# A nanobody against a Sphingomonadaceae RES domain-containing protein

Target, the RES domain-containing protein: MTWTTIRLELARTPAFPNGSAARSYVMRLPIAPDGRIDEQEYRHHPEYATVRRFWPNEPDQHGHLLRTAEGWTLSYAPHDPSFRIEATMIRSGSHLMLIEPDGQALPFEVKAIAA

Starting nanobody, numbered sequentially along its chain: QVQLQESGGGLVQAGGSLRLSCAASGSISVIYFMGWYRQAPGKQRELVAAISRDGRTEYANSVKGRFTISRDNAANTVYLQMNSLKPEDTAVYYCNVQADDTGGYYNKYWGQGTQVTVSS

Backbone model:
């Protein structure tokens, strides 16, 4: 079993020229040896695919990652923000784009991967 | 179990300096983030300064140029050097650590808070 904890931190943006470790996500996903998300293992235990969001001056959020036709979306109760994971491989140093509910895309860097 | 111990607060005259410290102890595997928040009476808690695992720093606009955050990775300790203190800096200061414990679980940990009071 390869259920893996993945920490993302906000990468460089105009507002944060050096990125921001205070703006982060911690996800749990089943990762195959090649770095891709193991969708078969996900289907066996979709409840294990969790996401936690940490943003300064905002309450922490906890939710689940859902597989959809467009990719992976975050689900936090009925008023959830959503995003799409654009990378096909999850490795330290990789970047993922998150699309906020208002349509803004924010870059995140994979800072840690732990089984 | 991860525990945070803050120290260094107190009463200081405006224009003075204080150095806060926060030591993380317990079953820690990796510390990703160390930071300082503050909460003044009647206000919400706000981020003051943060430092990432690789040493990148971030500051609230109200403290830039006056406060410096640093960390000692060997001691799992974060410091906040606060210079040119103003009465507006009066608050309880909270250490915040985001870390994996030795069981592999990621969590966000808070200190008990240390009072900083700046008299005019």
């Amino acid at each position: 079993m390869t259920w893996t904890t993945i920490r993302l931190e906000l990468a460089r943006t105009p507002a944060f020229p050096n990125g921001s470790a205070a703006r982060s996500y911690v996800m749990r996903l089943p990762i195959a040896p090649d770095g891709r998300i193991d969708e078969q293992e996900y289907r066996h235990h979709p409840e294990y695919a969790t996401v936690r969001r940490f943003w300064p001056n905002e309450p922490d959020q906890h939710g689940h990652l859902l597989r959809t036709a467009e990719g992976w979306t975050l689900s936090y109760a009925p008023h959830d923000p959503s995003f799409r994971i654009e990378a096909t491989m999850i490795r330290s140093g990789s970047h993922l784009m998150l699309i906020e509910p208002d349509g803004q895309a924010l870059p995140f860097e994979v800072k840690a991967i732990a089984a | 179990q991860v525990q945070l111990q803050e120290s260094g607060g107190g009463l200081v005259q405006a224009g003075g300096s204080l150095r806060l410290s926060c030591a993380a102890s317990g079953s820690i595997s990796v510390i990703y983030f160390m930071g300082w928040y503050r909460q003044a009476p009647g206000k919400q808690r706000e981020l003051v300064a943060a430092i990432s695992r690789d040493g990148r720093t971030e500051y609230a606009n109200s403290v830039k140029g006056r406060f410096t955050i640093s960390r000692d990775n060997a001691a799992n300790t974060v410091y906040l050097q606060m210079n040119s203190l103003k009465p507006e800096d009066t608050a309880v200061y909270y250490c915040n650590v985001q870390a994996d414990d030795t069981g592999g679980y990621y969590n966000k940990y808070w200190g008990q808070g240390t009072q900083v009071t700046v008299s005019s």

All structures and binding outcomes here came from computer predictions, not from measurement.

## The CDR loops and the target's charged residues

The first candidate carried S52Y/E58H in CDR2. Ser52 had only grazed target Ala21, while Glu58 hydrogen-bonded to target Ser20 and formed a salt bridge with target Arg23. The modelled interface deteriorated sharply, and no reliable pose emerged. Losing the charge pair could have been responsible, as could crowding by the tyrosine.

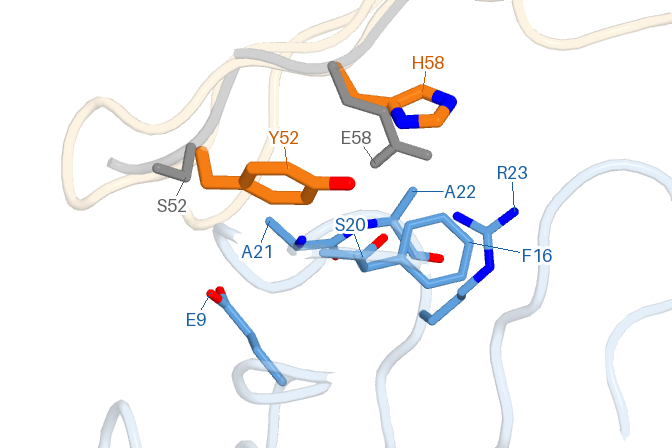
S52Y/E58H overlaid on the parent pose near target Ser20, Ala21 and Arg23, with old side chains gray, new ones orange and target residues blue. Each close-up shows one of several predicted models, with close polar atoms joined by dashes; some don't hold up in repeat predictions, and the text doesn't count them.

N107Q/K108T changed CDR3, where Asn107 brushed target Arg52 and Lys108 lay against target Phe54 while pairing with target Asp60. This candidate was expected to be a weaker binder, and its placement was uncertain. Threonine has neither lysine's reach nor its charge, which made K108T the likelier cause.

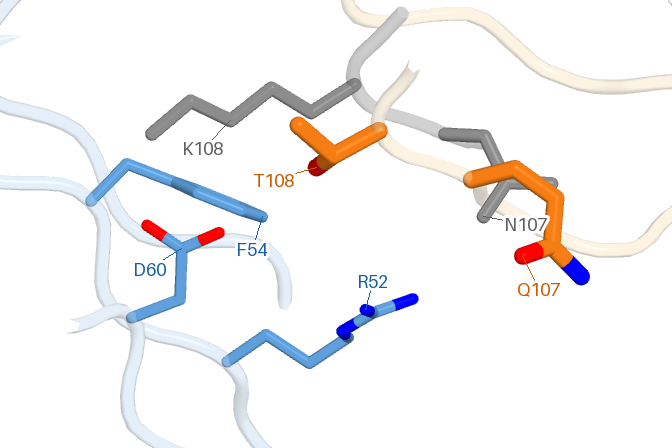
N107Q/K108T beside target Arg52, Phe54 and Asp60.

Y32F/S52E removed the hydroxyl from Tyr32, a CDR1 residue resting on target Arg7 and Ala112, and put an acid in place of Ser52, near target Ala21. The pair was computed to be highly unfavorable. Without a dependable model, neither replacement could be singled out.

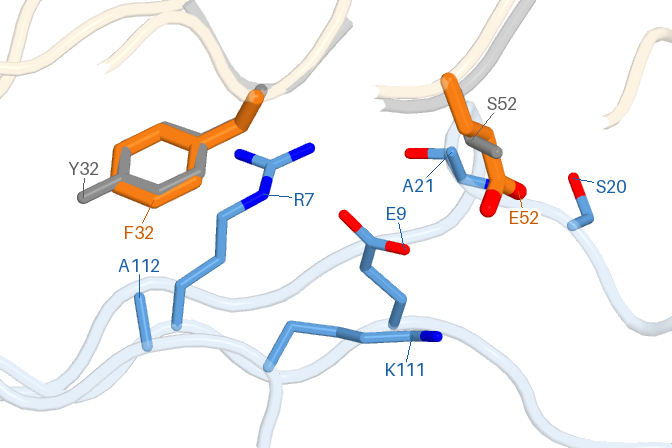
Y32F/S52E with target Arg7, Glu9, Ala21 and Ala112.

In Y32F/R56S, the same Tyr32 replacement accompanied a CDR2 change. Arg56 had formed a salt bridge with target Glu9 and a hydrogen bond to the backbone of target Asn18, though it sat near the like charge of target Lys111. Again the modelled interface deteriorated severely, leaving no trustworthy pose. The shared Y32F came under suspicion, but it was never tested alone.

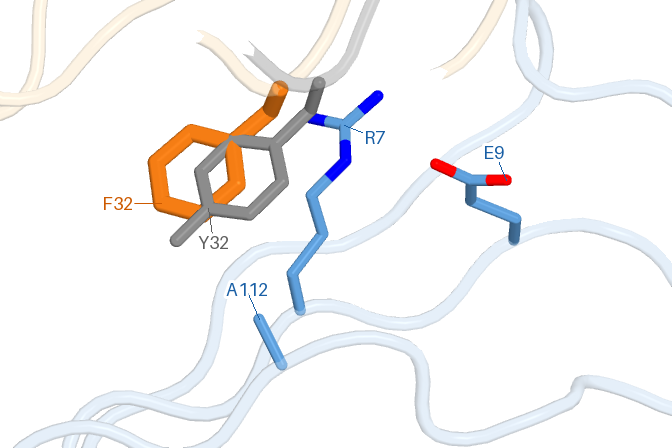
Y32F near target Arg7, Glu9 and Ala112.

## The strand face around target Arg7

Y32M/Y106F altered both Tyr32, on target Arg7 and Ala112, and Tyr106 in CDR3. The latter had hydrogen-bonded to target Arg7 and leaned on target Val26, Arg52 and Phe54. The candidate was expected to be a much stronger binder and became the parent sequence.

Met32 kept the tyrosine's partners and added target Lys111. Phe106 retained a backbone hydrogen bond to target Arg52, but its ring now lay against target Thr5, Arg7, Val26, Ala112 and Ala114. Binder Gln98 gained a hydrogen bond to target Ser24, while binder Asp54 lost its salt bridge to target Lys111. Shedding the hydroxyl probably let the ring at 106 settle on a largely nonpolar patch, although Met32 may have contributed.

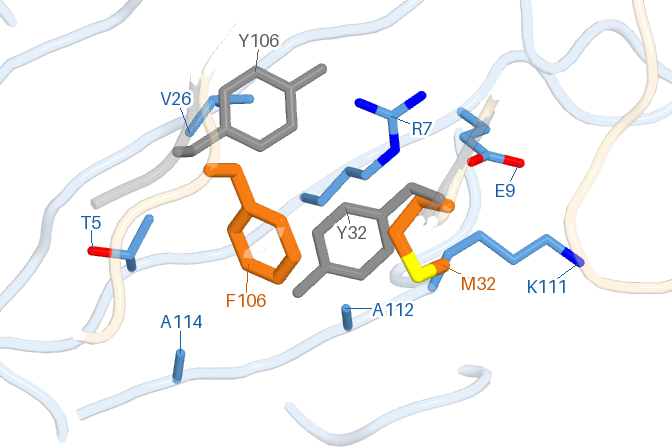
Y32M/Y106F among target Thr5, Arg7, Val26, Lys111, Ala112 and Ala114.

Next came G104M/F106T, replacing that ring and Gly104, a CDR3 residue skimming target Thr5 and Ala114. These replacements were computed to be very unfavorable. Met104 found no lasting partner, and Thr106 kept only target Val26 and the backbone bond. Framework Leu47 also lost its backbone hydrogen bond to target Asn57. Threonine was probably too small to cover the patch.

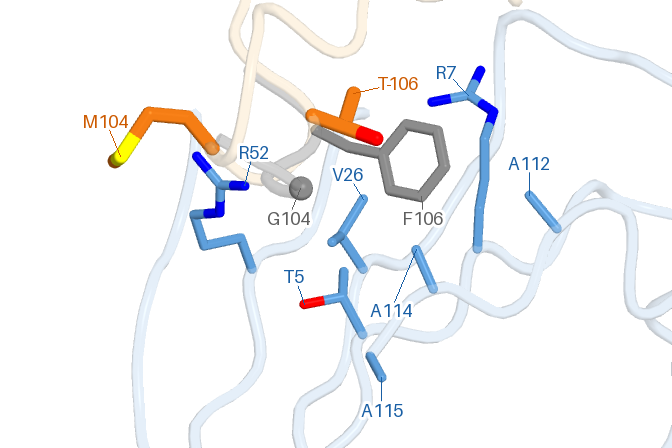
G104M/F106T with target Thr5, Val26, Arg52 and Ala114.

F33W/Q98W placed tryptophans at Phe33 in CDR1, which covered target Ala21 and Ala22, and Gln98 in CDR3, which hydrogen-bonded to target Arg7 and Ser24. A far weaker binder was expected. The nanobody moved to a different pose, with Trp33 at target His64, Ser75 and Ala77 and Trp98 at target Leu66. The original site apparently could not accommodate one or both of the large rings.

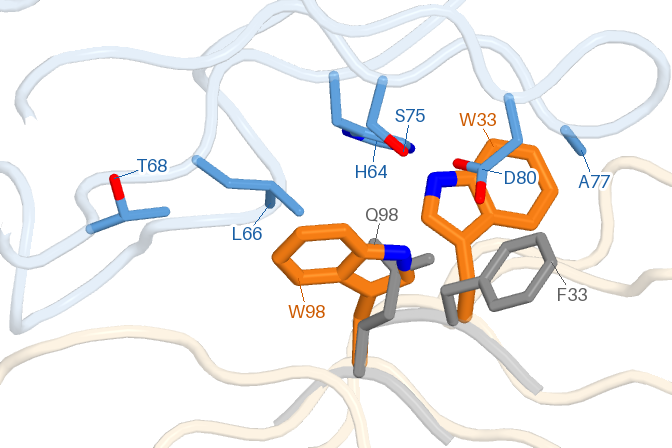
F33W/Q98W near target His64, Leu66, Ser75 and Ala77, with the old binder overlaid on the new pose.

## CDR1 and CDR2 along the target's Asn18–Ala22 loop

D54E/R56N changed CDR2 at Asp54, now scarcely reaching target Lys111, and at Arg56, which paired with target Glu9 but also lay near that lysine. The modelled interface improved, and both replacements entered the parent sequence. Glu54 formed a salt bridge with target Lys111 despite approaching target Glu9, and Asn56 rested against target Asn18. The longer acid and the removal of a repelling positive charge may have worked together. Evidently the Arg56 salt bridge was dispensable in this setting.

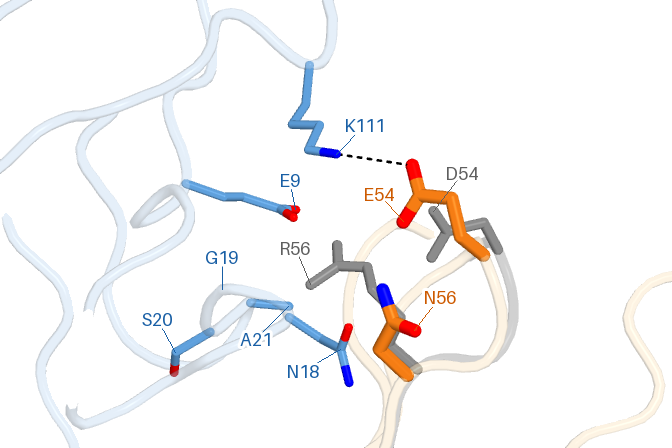
D54E/R56N beside target Glu9, Asn18 and Lys111.

With F33L/N107S, the residues replaced were Phe33, over target Ala21 and Ala22, and Asn107, now hydrogen-bonded to target Arg52. The computed effect was neutral, so the parent sequence stayed. Leu33 covered the same alanines, while Ser107 only brushed the arginine. Neither the aromatic ring nor that hydrogen bond seemed essential.

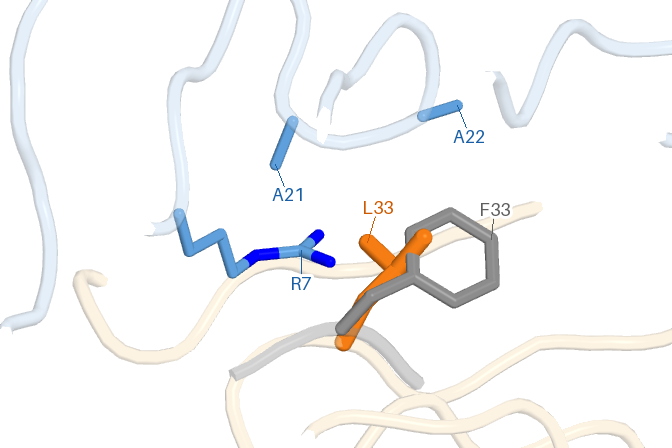
F33L near target Arg7, Ala21 and Ala22.

E54Y/E58D replaced the CDR2 glutamates that paired with target Lys111 and Arg23, respectively. This was computed to be strongly unfavorable, with no credible pose. Tyrosine removed one charge, and aspartate kept the other on a shorter side chain, so both salt bridges may have suffered.

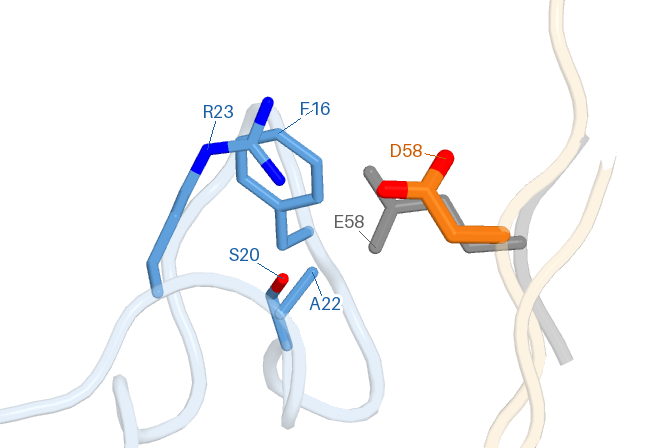
E58D overlaid on the parent pose near target Ser20 and Arg23.

M32Y/F33S restored tyrosine where Met32 touched target Arg7, Lys111 and Ala112, and shrank Phe33 over target Ala21 and Ala22. The modelled interface was about as good as before, and the pair was not kept. Tyr32 contacted target Arg7 and Ala112, while Ser33 reached only target Ala21. This tolerance suggested that Phe106, more than Met32, had driven the earlier gain.

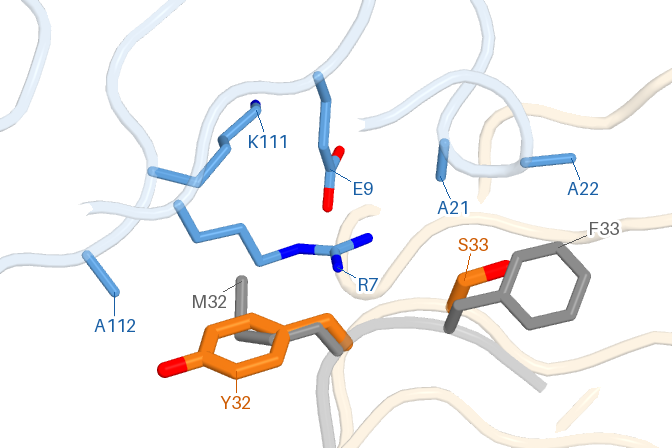
M32Y/F33S with target Arg7, Ala21, Ala22, Lys111 and Ala112.

## CDR3 and its neighbors on the strands

Y105R/N107Q changed Tyr105, in glancing contact with target Arg28, and Asn107, hydrogen-bonded to target Arg52. Expected binding was essentially unchanged, as was the parent sequence. Arg105 had no stable partner and Gln107 only grazed target Arg52, suggesting that both positions were peripheral. The tolerance of N107Q also pointed back to K108T as the costly replacement in the second candidate.

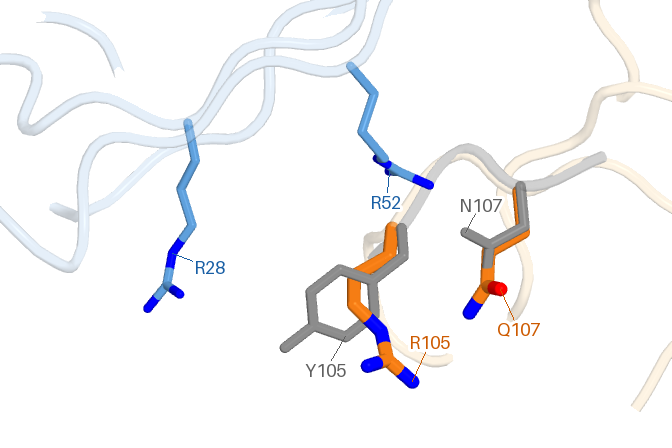
Y105R/N107Q near target Arg28 and Arg52.

F33N/E58D put an amide at Phe33, over target Ala21 and Ala22, and shortened Glu58, the partner of target Ser20 and Arg23. The candidate was expected to be a much weaker binder and could not be placed reliably. Since position 33 had accepted leucine and serine, E58D was the stronger suspect: aspartate may have fallen short of those partners.

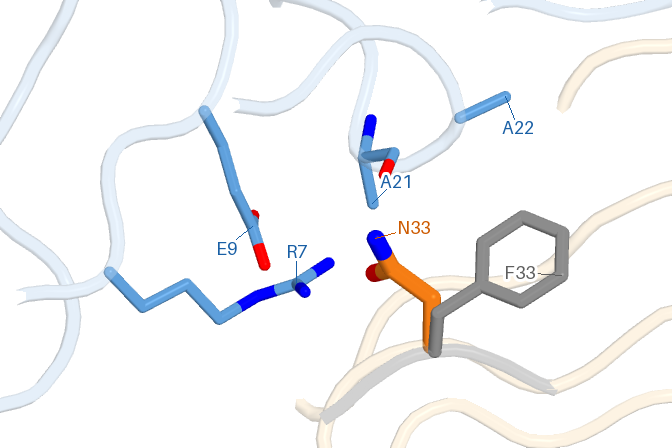
F33N overlaid on the parent pose near target Ala21 and Ala22.

In G104S/F106H, the residues replaced were Gly104, whose backbone now hydrogen-bonded to target Thr5, and Phe106 on the nonpolar patch. The modelled interface deteriorated. Ser104 lost the backbone bond. His106 hydrogen-bonded to target Arg7 and kept target Val26, but left target Thr5, Ala112 and Ala114. Like the original tyrosine, it offered a polar bond where nonpolar coverage seemed to be worth more, though the loss of glycine may also have mattered.

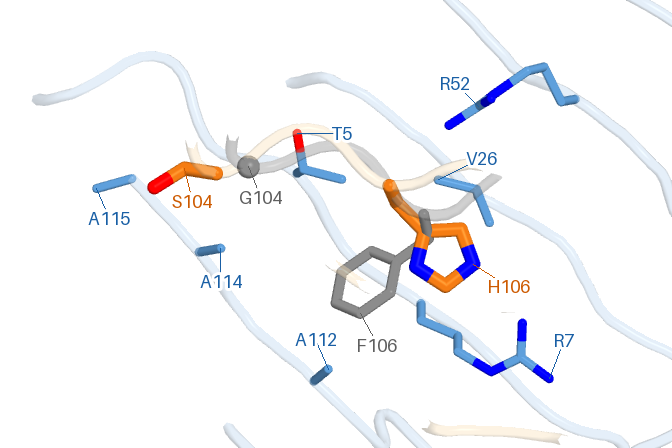
G104S/F106H with target Thr5, Arg7, Val26, Ala112 and Ala114.

Q98S/N107F shortened Gln98, which hydrogen-bonded to target Arg7 and Ser24 and touched target Phe54, and put a ring at Asn107, beside target Arg52. The combination was computed to be very unfavorable, and no convincing pose was found. Position 107 had been permissive, so serine's inability to span Gln98's contacts was the more plausible cause.

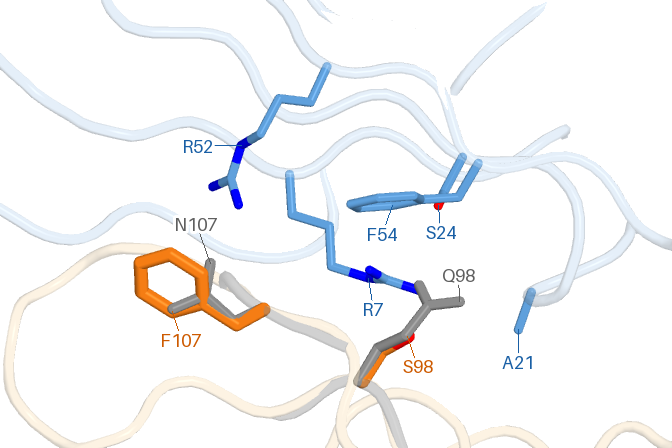
Q98S/N107F overlaid on the parent pose near target Arg7, Ser24, Arg52 and Phe54.

M32N/N107D followed, changing Met32 on target Arg7, Lys111 and Ala112, and Asn107 at target Arg52. A considerably weaker binder was expected. Asp107 did form a salt bridge with target Arg52, but Asn32 retained only target Arg7, and binder Gln98 and Gly104 lost hydrogen bonds to target Ser24 and Thr5. A short polar residue at 32 probably gave up more than the new charge pair supplied.

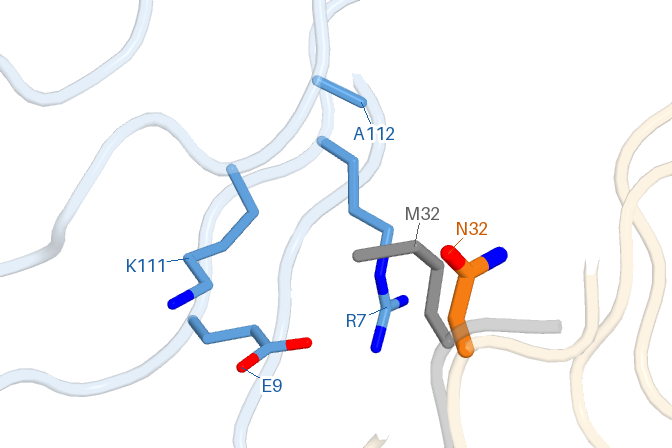
M32N beside target Arg7, Lys111 and Ala112.

D100F/Y105H replaced two loosely engaged CDR3 residues, Asp100 near target Ala114 and Tyr105 near target Arg28. The pair was computed to be favorable and passed into the parent sequence. Phe100 spread over target Thr5, Arg7, Ala112 and Ala114, while binder Phe106 picked up target Phe54 and Gln98 lost its bond to target Ser24. His105 made no persistent contact, so the gain likely came from replacing a charge with a ring on the nonpolar patch.

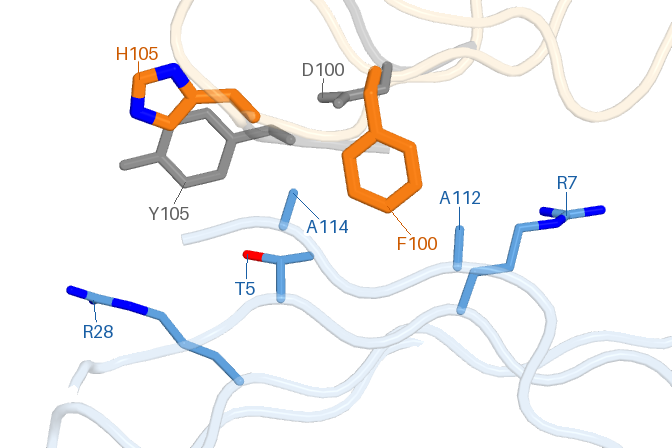
D100F/Y105H with target Thr5, Arg7, Arg28, Ala112 and Ala114.

## CDR2 beside target Asn18 and Ala21

S52Y/N56Y introduced tyrosines at Ser52 and Asn56, which lightly touched target Ala21 and Asn18, respectively. The modelled interface deteriorated greatly, with no dependable pose. Every candidate that enlarged Ser52 had fared this way, suggesting that its light contact concealed a tight space.

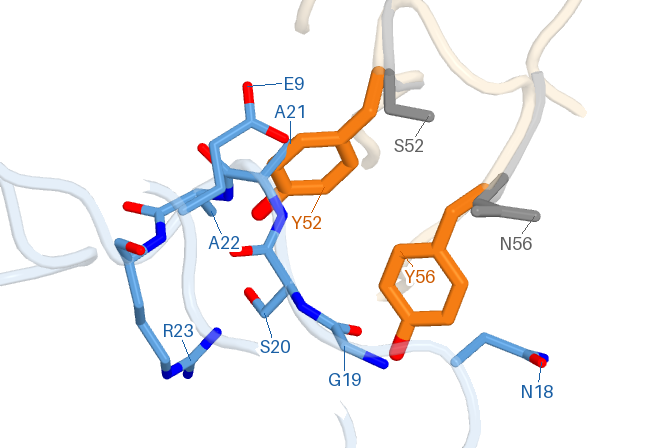
S52Y/N56Y overlaid on the parent pose near target Asn18, Ser20 and Ala21.

N56H/N107W enlarged Asn56 and Asn107, by now only in fleeting contact with target Asn18 and Arg52. The candidate was expected to bind about as well as the parent sequence and was not adopted. His56 settled against target Asn18, and Trp107 found no regular partner. Both positions could evidently hold a ring, which strengthened the earlier cases against S52Y and Q98S.

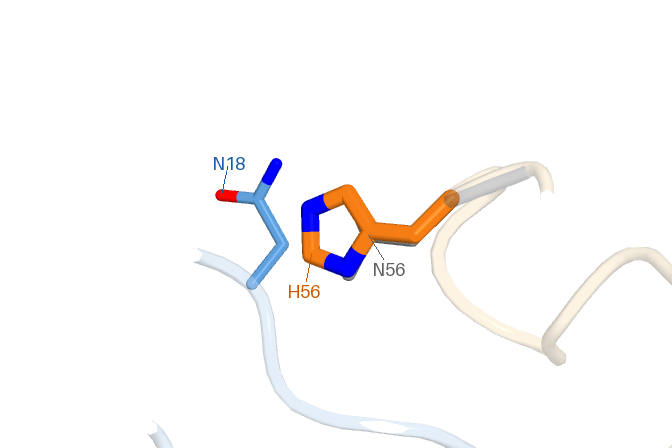
N56H beside target Asn18.

## The interface as a whole

The best design combined Y32M/D54E/R56N/D100F/Y105H/Y106F. It had a confidently modelled interface and was expected to be a much stronger binder than the starting nanobody.

Final sequence: QVQLQESGGGLVQAGGSLRLSCAASGSISVIMFMGWYRQAPGKQRELVAAISREGNTEYANSVKGRFTISRDNAANTVYLQMNSLKPEDTAVYYCNVQAFDTGGHFNKYWGQGTQVTVSS

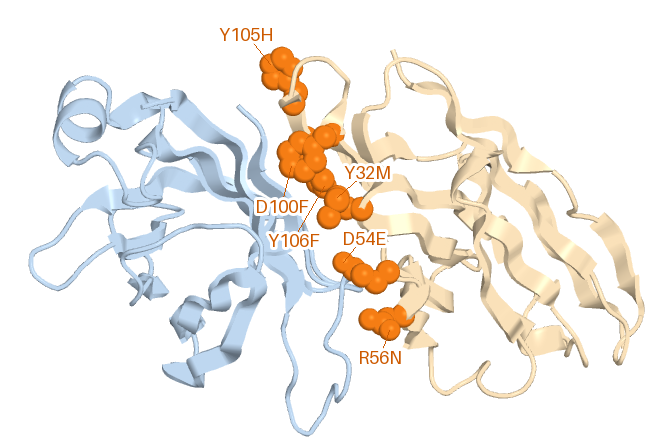
The final complex, with the target pale blue, the binder pale orange and the side chains that differ from the start as orange spheres.

The predictions favored nonpolar rings on the target's strands: binder Phe100 over target Thr5, Arg7, Ala112 and Ala114, and binder Phe106 against target Arg7, Val26 and Phe54, with its backbone bonded to target Arg52. Nearby, they favored methionine or tyrosine at binder position 32 and Gln98 as a hydrogen-bond partner for target Arg7.

Around this core, they favored long charged side chains, pairing binder Glu54 with target Lys111, binder Glu58 with target Arg23 and binder Lys108 with target Asp60. Framework Leu47 added contact with target Pro56 and Asn57. Binder positions 105 and 107 tolerated varied residues, and 33 and 56 accepted some alternatives.

The changes to avoid were enlarging binder Ser52, shortening Glu58 or Lys108, replacing Gln98 or Gly104, and putting small or polar residues at 106 or asparagine at 32. Because replacements always came in pairs, these preferences remained inferences about individual positions.